Scientist: The target is the flagellar FliJ protein.

Target sequence: MAKFRYRMQNILDIKEKMENQAKTAYGMANAKLAAEQQKLQDILIRRAGYESKARELVSGSINVLEIRECRKAIDVLKSKQRSQMMNVHAAERDVELARKQLNEAMVERKTHEKLKEKAFEEFKQELLHEESKEIDELVSYTYHDNGQRS

Starting binder: MTEAERYLEASLDRVRRYLENGEPEKAEKFNQSVLKKFRKSGNSDAQAALFAMDVLVLQAKARQ

Folding the sequences together gives this model.
Amino acid sequence: MAKFRYRMQNILDIKEKMENQAKTAYGMANAKLAAEQQKLQDILIRRAGYESKARELVSGSINVLEIRECRKAIDVLKSKQRSQMMNVHAAERDVELARKQLNEAMVERKTHEKLKEKAFEEFKQELLHEESKEIDELVSYTYHDNGQRS
Amino acid sequence: MTEAERYLEASLDRVRRYLENGEPEKAEKFNQSVLKKFRKSGNSDAQAALFAMDVLVLQAKARQ
């Protein structure tokens, strides 16, 4: 019994592996972005805490040293916030790149799947043709043999 | 079920309907917008679900 064997299966297998690697890379980039966004949130929470403390320090007996130290902490956190916002933007760009690469890998794999599907259809049509040919030969032989007996 | 869980389920259902209707570009835009909202709130389970849905959206786009 004839069995379908796709000549380009090695290439299709490679494209499937590349797609899976691209899926993993996209997932890792998404996790990195989420982590960078959490770091930014933590900075914003810390900054809000020092800004609240600064408001309290000016509402009673004023301690100039405590106010200066609180403002220094706020300034440091503002600088960290700006840097972390850049890290978030870099992670966002990496997600978009990984997503684009995954999309390209999916299109390439699908293209080769369509080629395999087409090859399988051609194989099925050839098998049907060979079966029809064998039936036609059997019928012709049967009529020829019957005529000679007579 | 929490308000966030209801919003997530409704959002995923809407993405599925866009995909079933042959509208993967609409599915993409909507799923991405919802994913961005859940990233800001820090809900990791919702982000994982929406990421998995985005992979299905990309697969649907590749079929076009």

Colleague: All structures and binding changes here are computed predictions, not experimental observations.

Scientist: Could the edit S41A give the binder a tighter hold on the target?

Colleague: No, the predicted hold stays similar. Position 41 is in the binder's second helix, and neither serine nor alanine makes lasting contact with FliJ. The starting design remains our reference, the best so far, on which the next round builds.

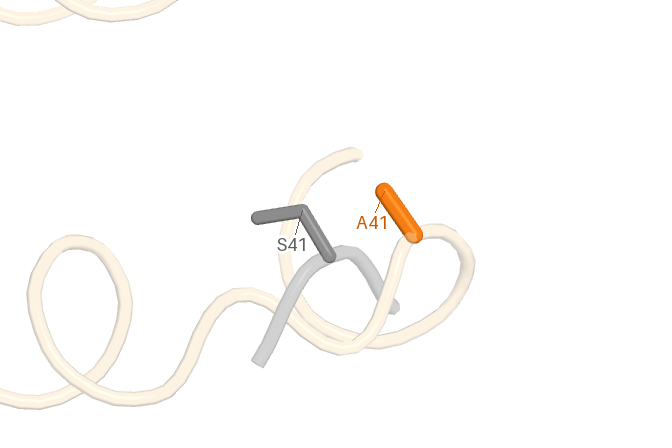
S41A has no target residue near enough to draw; close-ups show old side chains in gray, new ones in orange and target residues in blue. Here and below, any dashes link polar atoms that lie close in one sampled model; a bond that most other predictions lack is treated as absent in the text.

Scientist: Can you tell me whether R63S improves or worsens binding?

Colleague: It greatly worsens predicted binding. R63, in the binder's third helix, rests against target K110 although both are positive. Serine removes that repulsion, yet the binder can no longer be placed reliably. Losing the long side chain's contact may matter, but the cause is unclear. The reference stands.

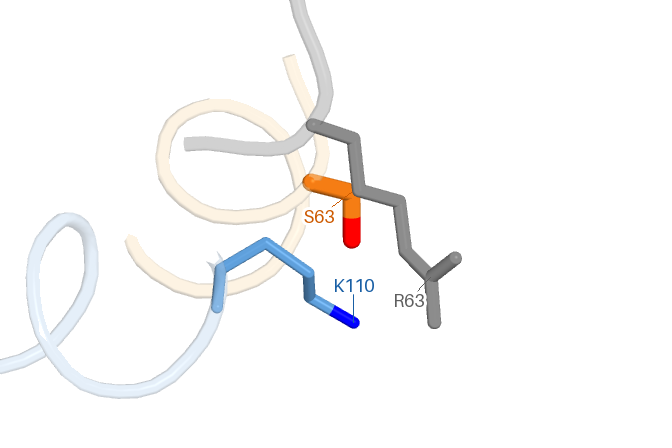
R63S beside target K110, with the variant laid onto the reference pose.

Scientist: What's the verdict on Q47M with A62E?

Colleague: Unfavourable, with weaker binding predicted. In the binder's third helix, Q47 only grazes target A34, while A62 sits against target M106 and V107. A charged glutamate may suit that greasy patch poorly, but the variant's placement is uncertain and the edits came together. Neither is kept.

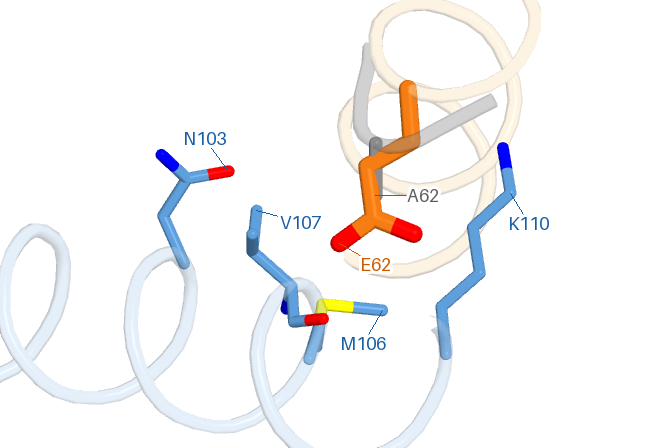
A62E with target N103, M106, V107 and K110.

Scientist: Could R39K, L58F and A62M together tighten the hold?

Colleague: No, the modelled hold is far looser. Binder R39, in the second helix, hydrogen-bonds to target N30 and lies along L33 and Q37. Binder L58, in the third, nestles among target R99, L102, N103 and M106. Enlarging both 58 and 62 could crowd the interface, though without a dependable structure I can't single out an edit. All are dropped.

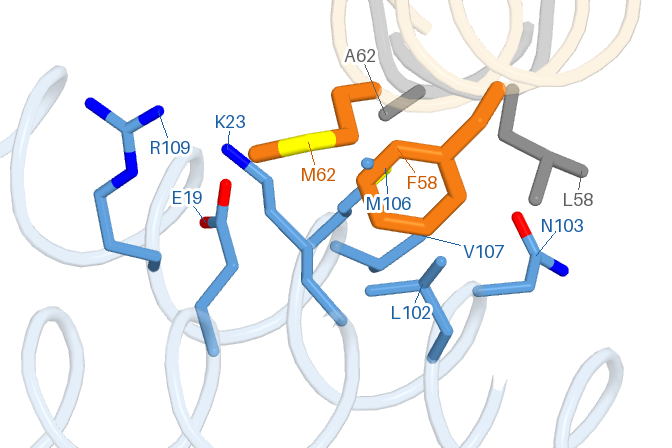
L58F and A62M laid onto the reference pose, with target E19, K23, L102, N103, M106, V107 and R109.

Scientist: Does E28S with R63D improve or worsen binding?

Colleague: It improves it, by prediction. At binder position 63, aspartate replaces a like-charge pairing with a salt bridge to target K110. In the second helix, E28 gives up its salt bridge and packing with target R99, and serine hydrogen-bonds there instead. The charge reversal is an appealing explanation, but either edit could contribute. This becomes the reference.

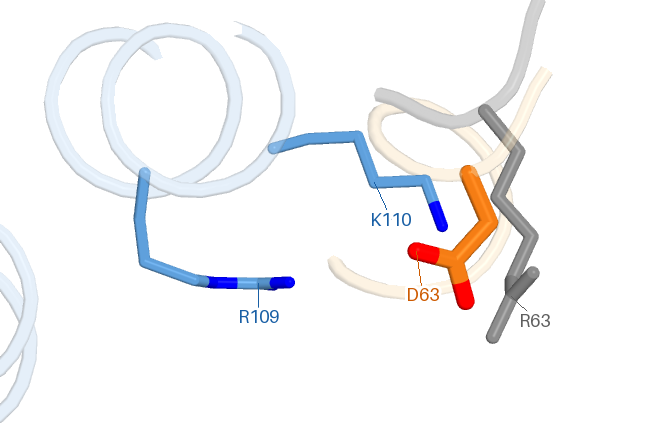
R63D with target R109 and K110.

Scientist: What's the verdict on S41A, F51Y and Q59D?

Colleague: Favourable: computed binding improves. In the binder's third helix, D59 keeps glutamine's contact with target M106 and adds salt bridges to R109 and K110, despite the target's acidic E19 nearby. Binder A62 and D63 also settle against K110. Along the same helix, F51 touches target Y26, G27 and N30, whereas tyrosine retains only N30. Binder position 41 still has no stable contact. The salt bridges plausibly drive the gain, though this round doesn't isolate them. All three edits enter the reference.

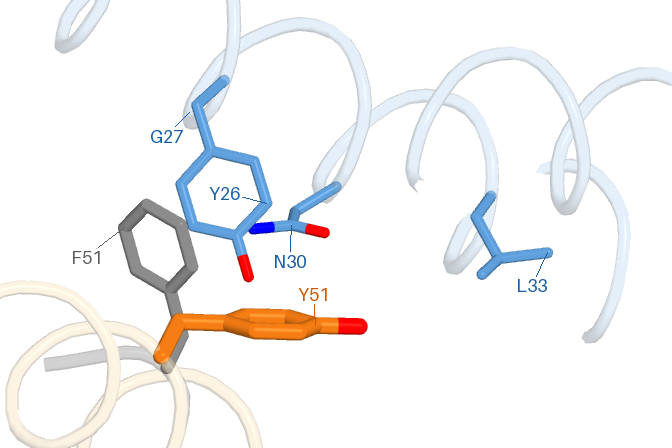
F51Y with target Y26, G27, N30 and L33.

Scientist: Could A62F give the binder a tighter hold?

Colleague: No, a much looser one is predicted. Phenylalanine keeps alanine's contacts with target M106, V107 and K110 and reaches N103, while binder D59 gains a backbone hydrogen bond with K110. But binder L58 loses target N103, and binder D63 no longer rests against K110. The ring probably displaces its neighbours where the helices sit close together. Alanine stays.

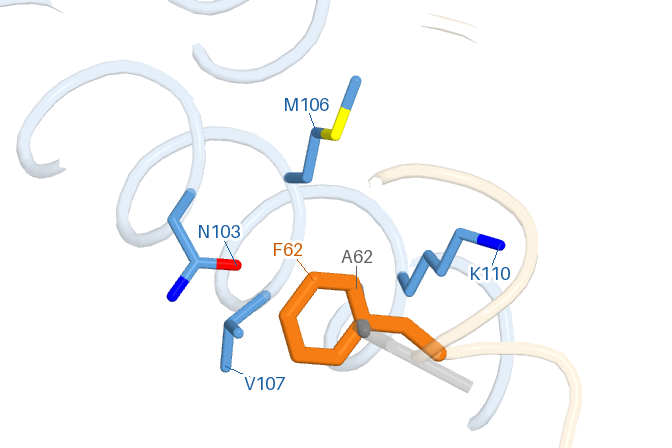
A62F with target N103, M106, V107 and K110.

Scientist: Can you tell me whether D54Y improves or worsens binding?

Colleague: It worsens it sharply in the prediction. D54, in the binder's third helix, hydrogen-bonds to target Y26 and forms a salt bridge with R99. With tyrosine, no trustworthy arrangement emerges. I infer that the site needs a compact negative group, which a large neutral ring can't supply. We keep D54.

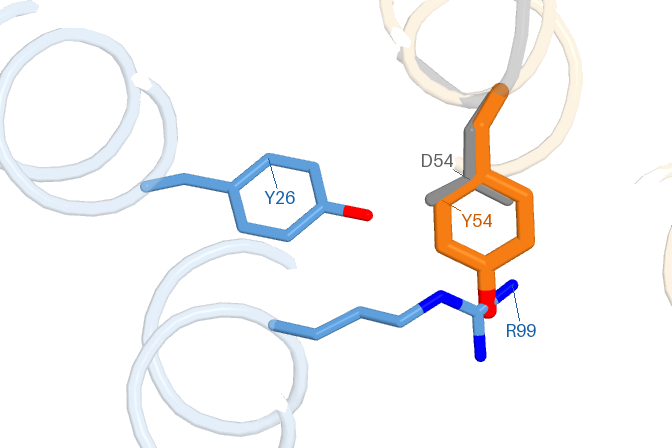
D54Y laid onto the reference pose, with target Y26 and R99.

Scientist: What's the verdict on R39N with Y51S?

Colleague: Unfavourable, with weaker binding expected. Asparagine only brushes target L33 and Q37, where arginine's long chain lies snugly. Serine at 51 stays against target N30 and adds a hydrogen bond to it, and binder Q47 gains contact with target A34. Those gains apparently don't repay shortening both side chains, so the reference is unchanged.

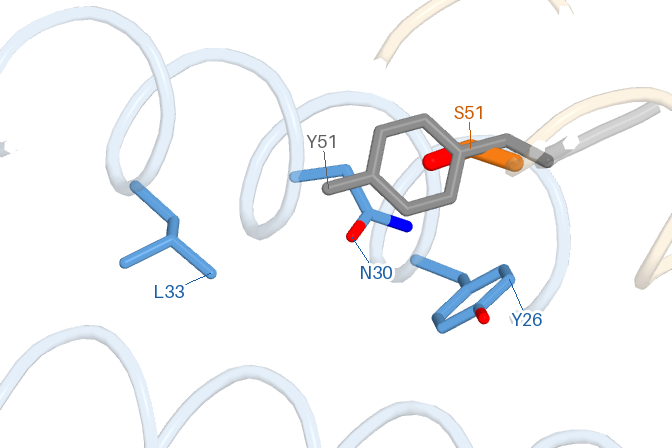
Y51S with target Y26, N30 and L33.

Scientist: Could R39Y, D54I and D59W strengthen the hold?

Colleague: No, the predicted hold is far weaker, and the bound position is unresolved. The edits remove the binder's acids that pair with target R99, R109 and K110, and replace the arginine lying along target L33 and Q37. Losing those charge pairs is a likely cause, consistent with D54Y, but the effects can't be separated. None carries forward.

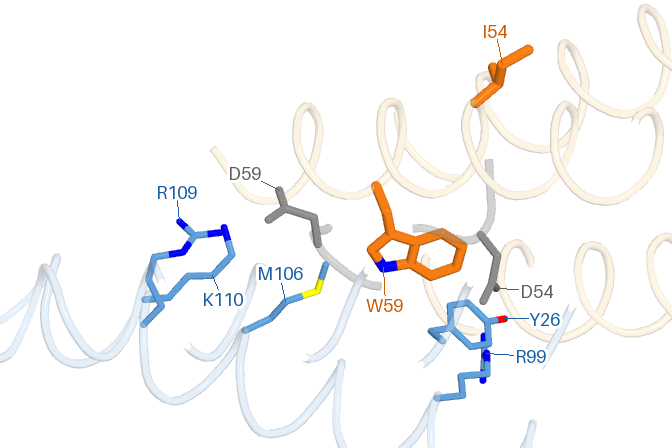
D59W and D54I laid onto the reference pose, with target Y26, R99, M106, R109 and K110.

Scientist: Does Y51F improve or worsen binding?

Colleague: It improves modelled binding. Tyrosine touches only target N30, while the restored phenylalanine also covers Y26 and G27, and binder R39 gains contact with target A34. Glycine has no side chain, so G27 may leave a shallow hollow that suits a plain ring. This suggests the earlier combination containing F51Y gained in spite of it. F51 joins the reference.

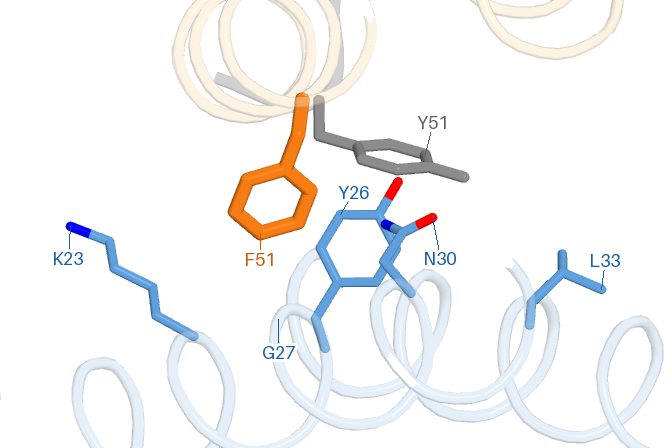
Y51F with target K23, Y26, G27, N30 and L33.

Scientist: What's the verdict on F51W, L58K and D59N?

Colleague: Very unfavourable, with much weaker predicted binding. Tryptophan enlarges the ring facing target Y26, G27 and N30. Lysine puts a charge where leucine meets target R99, L102 and M106, and asparagine removes the charge that pairs with target R109 and K110. Any could hurt, and the complex is too uncertain to show new contacts. The reference stands.

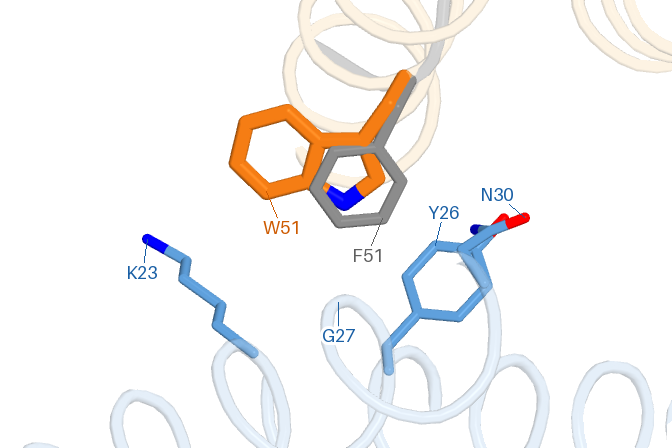
F51W laid onto the reference pose, with target K23, Y26, G27 and N30.

Scientist: Could D45K give the binder a tighter hold?

Colleague: Yes, a tighter hold is predicted. Position 45 is early in the binder's third helix, and neither residue there touches FliJ consistently, so contacts don't explain the gain. An effect on the binder's own fold or overall charge is possible. K45 goes into the reference.

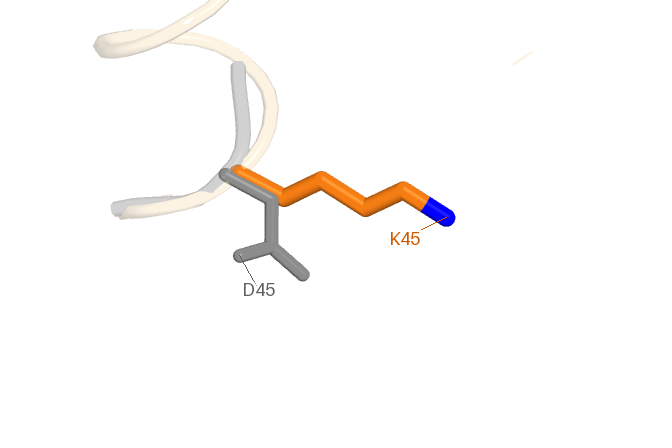
D45K, with no target residue near enough to draw.

Scientist: Can you tell me whether F51Y with L56D improves or worsens binding?

Colleague: It worsens computed binding. Here tyrosine keeps the contacts with target Y26, G27 and N30 and adds hydrogen bonds to the backbone of K23 and G27. Binder position 56, also in the third helix, has no persistent target contact before or after. Aspartate tends to destabilize helices, and a hydroxyl must shed water to enter an interface, so either edit could carry a cost. Both are dropped.

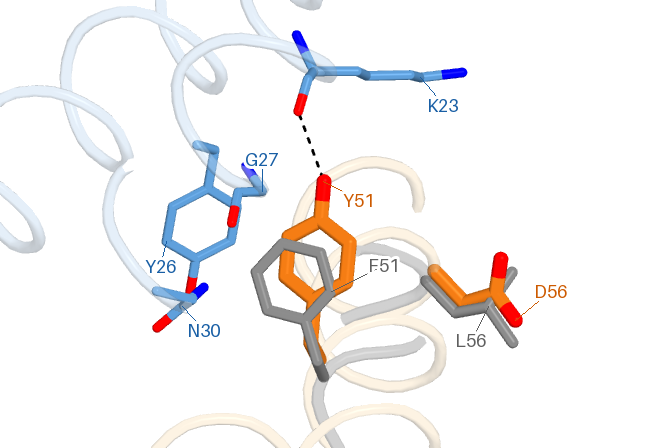
F51Y and L56D with target K23, Y26, G27 and N30.

Scientist: What's the verdict on L58N?

Colleague: Strongly unfavourable, with far weaker binding expected. Leucine fits against target L102, M106 and R99, whereas the asparagine variant finds no convincing placement. The side chains are of broadly similar size, so the loss suggests this site needs a hydrophobic one. L58 stays.

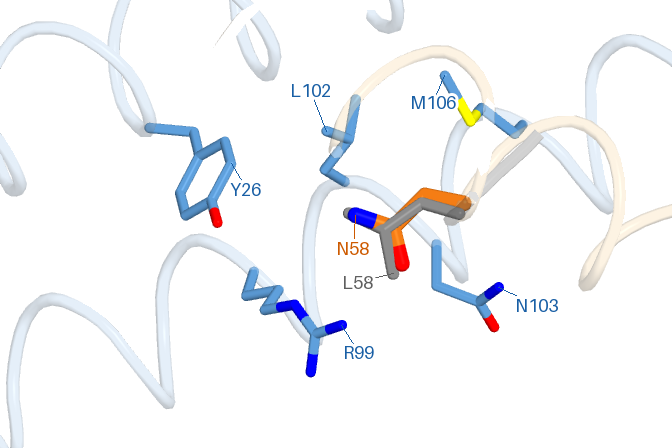
L58N with target Y26, R99, L102, N103 and M106.

Scientist: Could F51Y alone tighten the hold?

Colleague: No, the modelled hold is looser. The ring loses target Y26 and G27, keeping N30. Binder R39 also loses target A34, and binder Q32, in the second helix, loses target R99. This agrees with the reverse edit: the hydroxyl seems to be a liability even without L56D. The reference keeps phenylalanine.

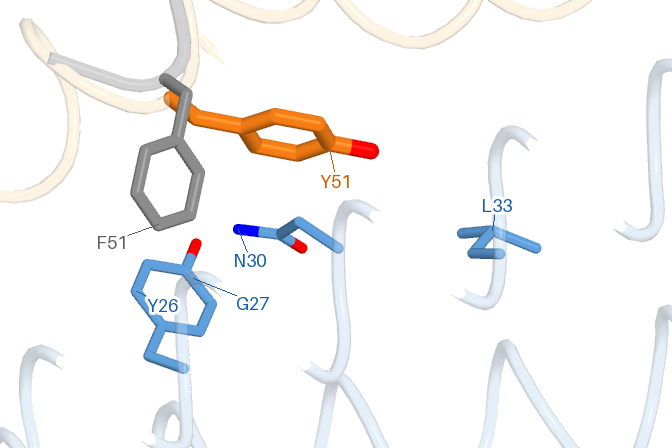
F51Y with target Y26, G27, N30 and L33.

Scientist: Does S28D improve or worsen binding?

Colleague: It worsens predicted binding by a wide margin. Serine's hydrogen bond to target R99 becomes a salt bridge, but binder Q32 comes away from R99 and binder R39 from target A34. Since R99 already pairs with binder D54, another acid may pull it out of a useful arrangement. That would fit the earlier gain when E28 was replaced, although R63D came with it. S28 stays.

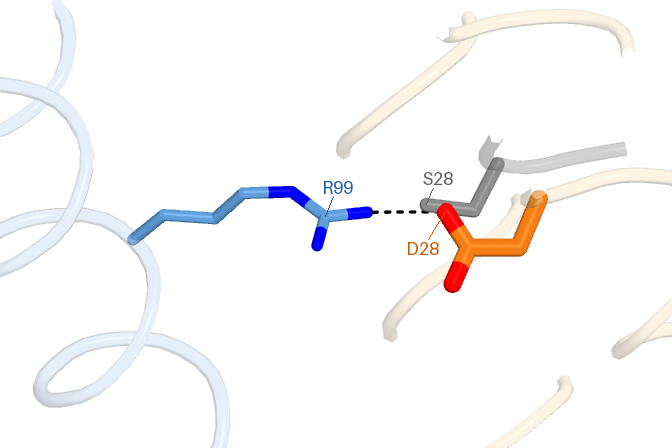
S28D with target R99.

Scientist: What's the verdict on F51A with D59S?

Colleague: Unfavourable: computed binding weakens. Alanine touches target N30 but can't reach Y26 or G27. Serine keeps target M106 but forfeits the salt bridges to R109 and K110. Binder D54 gains packing against target Y26, while binder R39 loses target A34 and binder A62 loses target K110. Both edits remove plausible sources of grip, in unknown shares, and neither is kept.

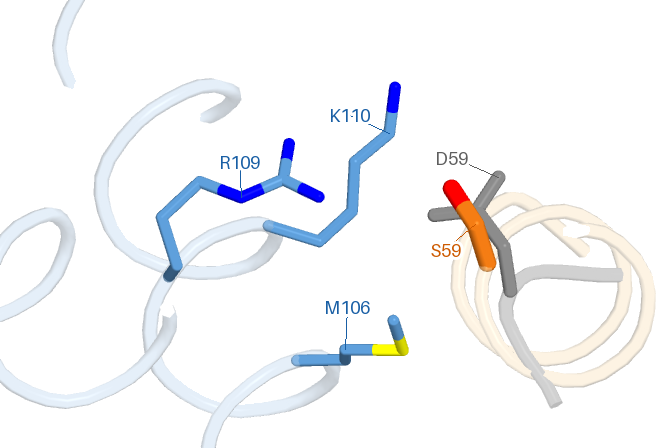
D59S with target M106, R109 and K110.

Scientist: Could K40I with G42P give a tighter hold?

Colleague: No, the predicted hold is far looser. Binder K40, in the second helix, leans on target Q37, and isoleucine loses that contact. In the following loop, G42 skims target Q38, while proline skims Q37 and Q41. Binder R39 again loses target A34. Rigid proline may distort a turn that relies on glycine's flexibility, but its effect isn't isolated. The reference stands.

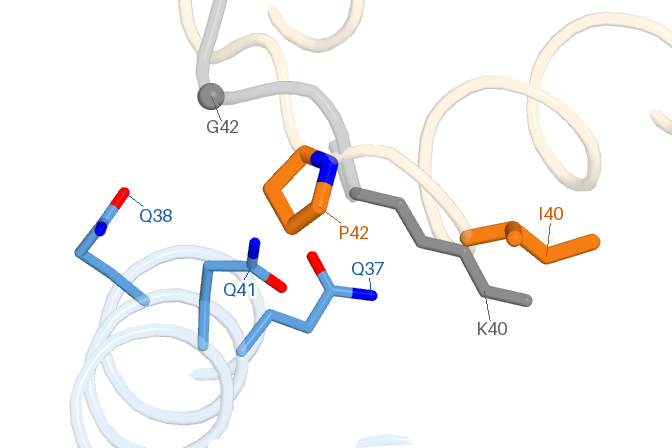
G42P and K40I with target Q37, Q38 and Q41.

Scientist: Which design is best overall?

Colleague: The reference from the D45K round, which is predicted to bind far better than the start and has a confidently modelled interface. It carries E28S, S41A, D45K, Q59D and R63D.

Its sequence: MTEAERYLEASLDRVRRYLENGEPEKASKFNQSVLKKFRKAGNSKAQAALFAMDVLVLDAKADQ

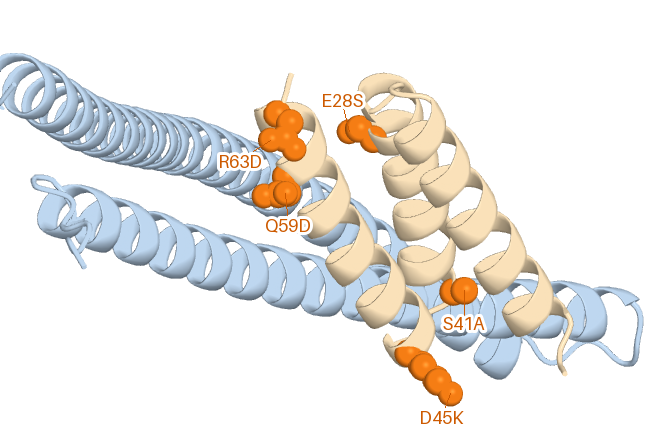
The whole final complex, with the target pale blue, the binder pale orange and side chains that differ from the start as orange spheres.

Scientist: So what does FliJ want from a binder?

Colleague: The predictions favour a third helix with closely fitted hydrophobic residues: phenylalanine at 51 over target Y26, G27 and N30, leucine at 58 against target L102 and M106, and a small alanine at 62 beside target M106 and V107. Around them, they favour aspartate at 54 for target Y26 and R99, and at 59 and 63 for the target's basic R109 and K110 patch, though those last two arrived alongside other edits.

On the second helix, they favour a small, neutral hydrogen-bonding residue at 28 facing target R99, and the long side chains of R39 and K40 near target Q37. Lysine at binder position 45 is preferred for reasons the contacts don't show.

They argue against bulk at binder positions 54 and 62, a polar residue at 58, tyrosine at 51, and aspartate at 28, and less directly against proline at 42. An added salt bridge or contact can come with weaker predicted binding, so weigh each against what the neighbouring residues lose.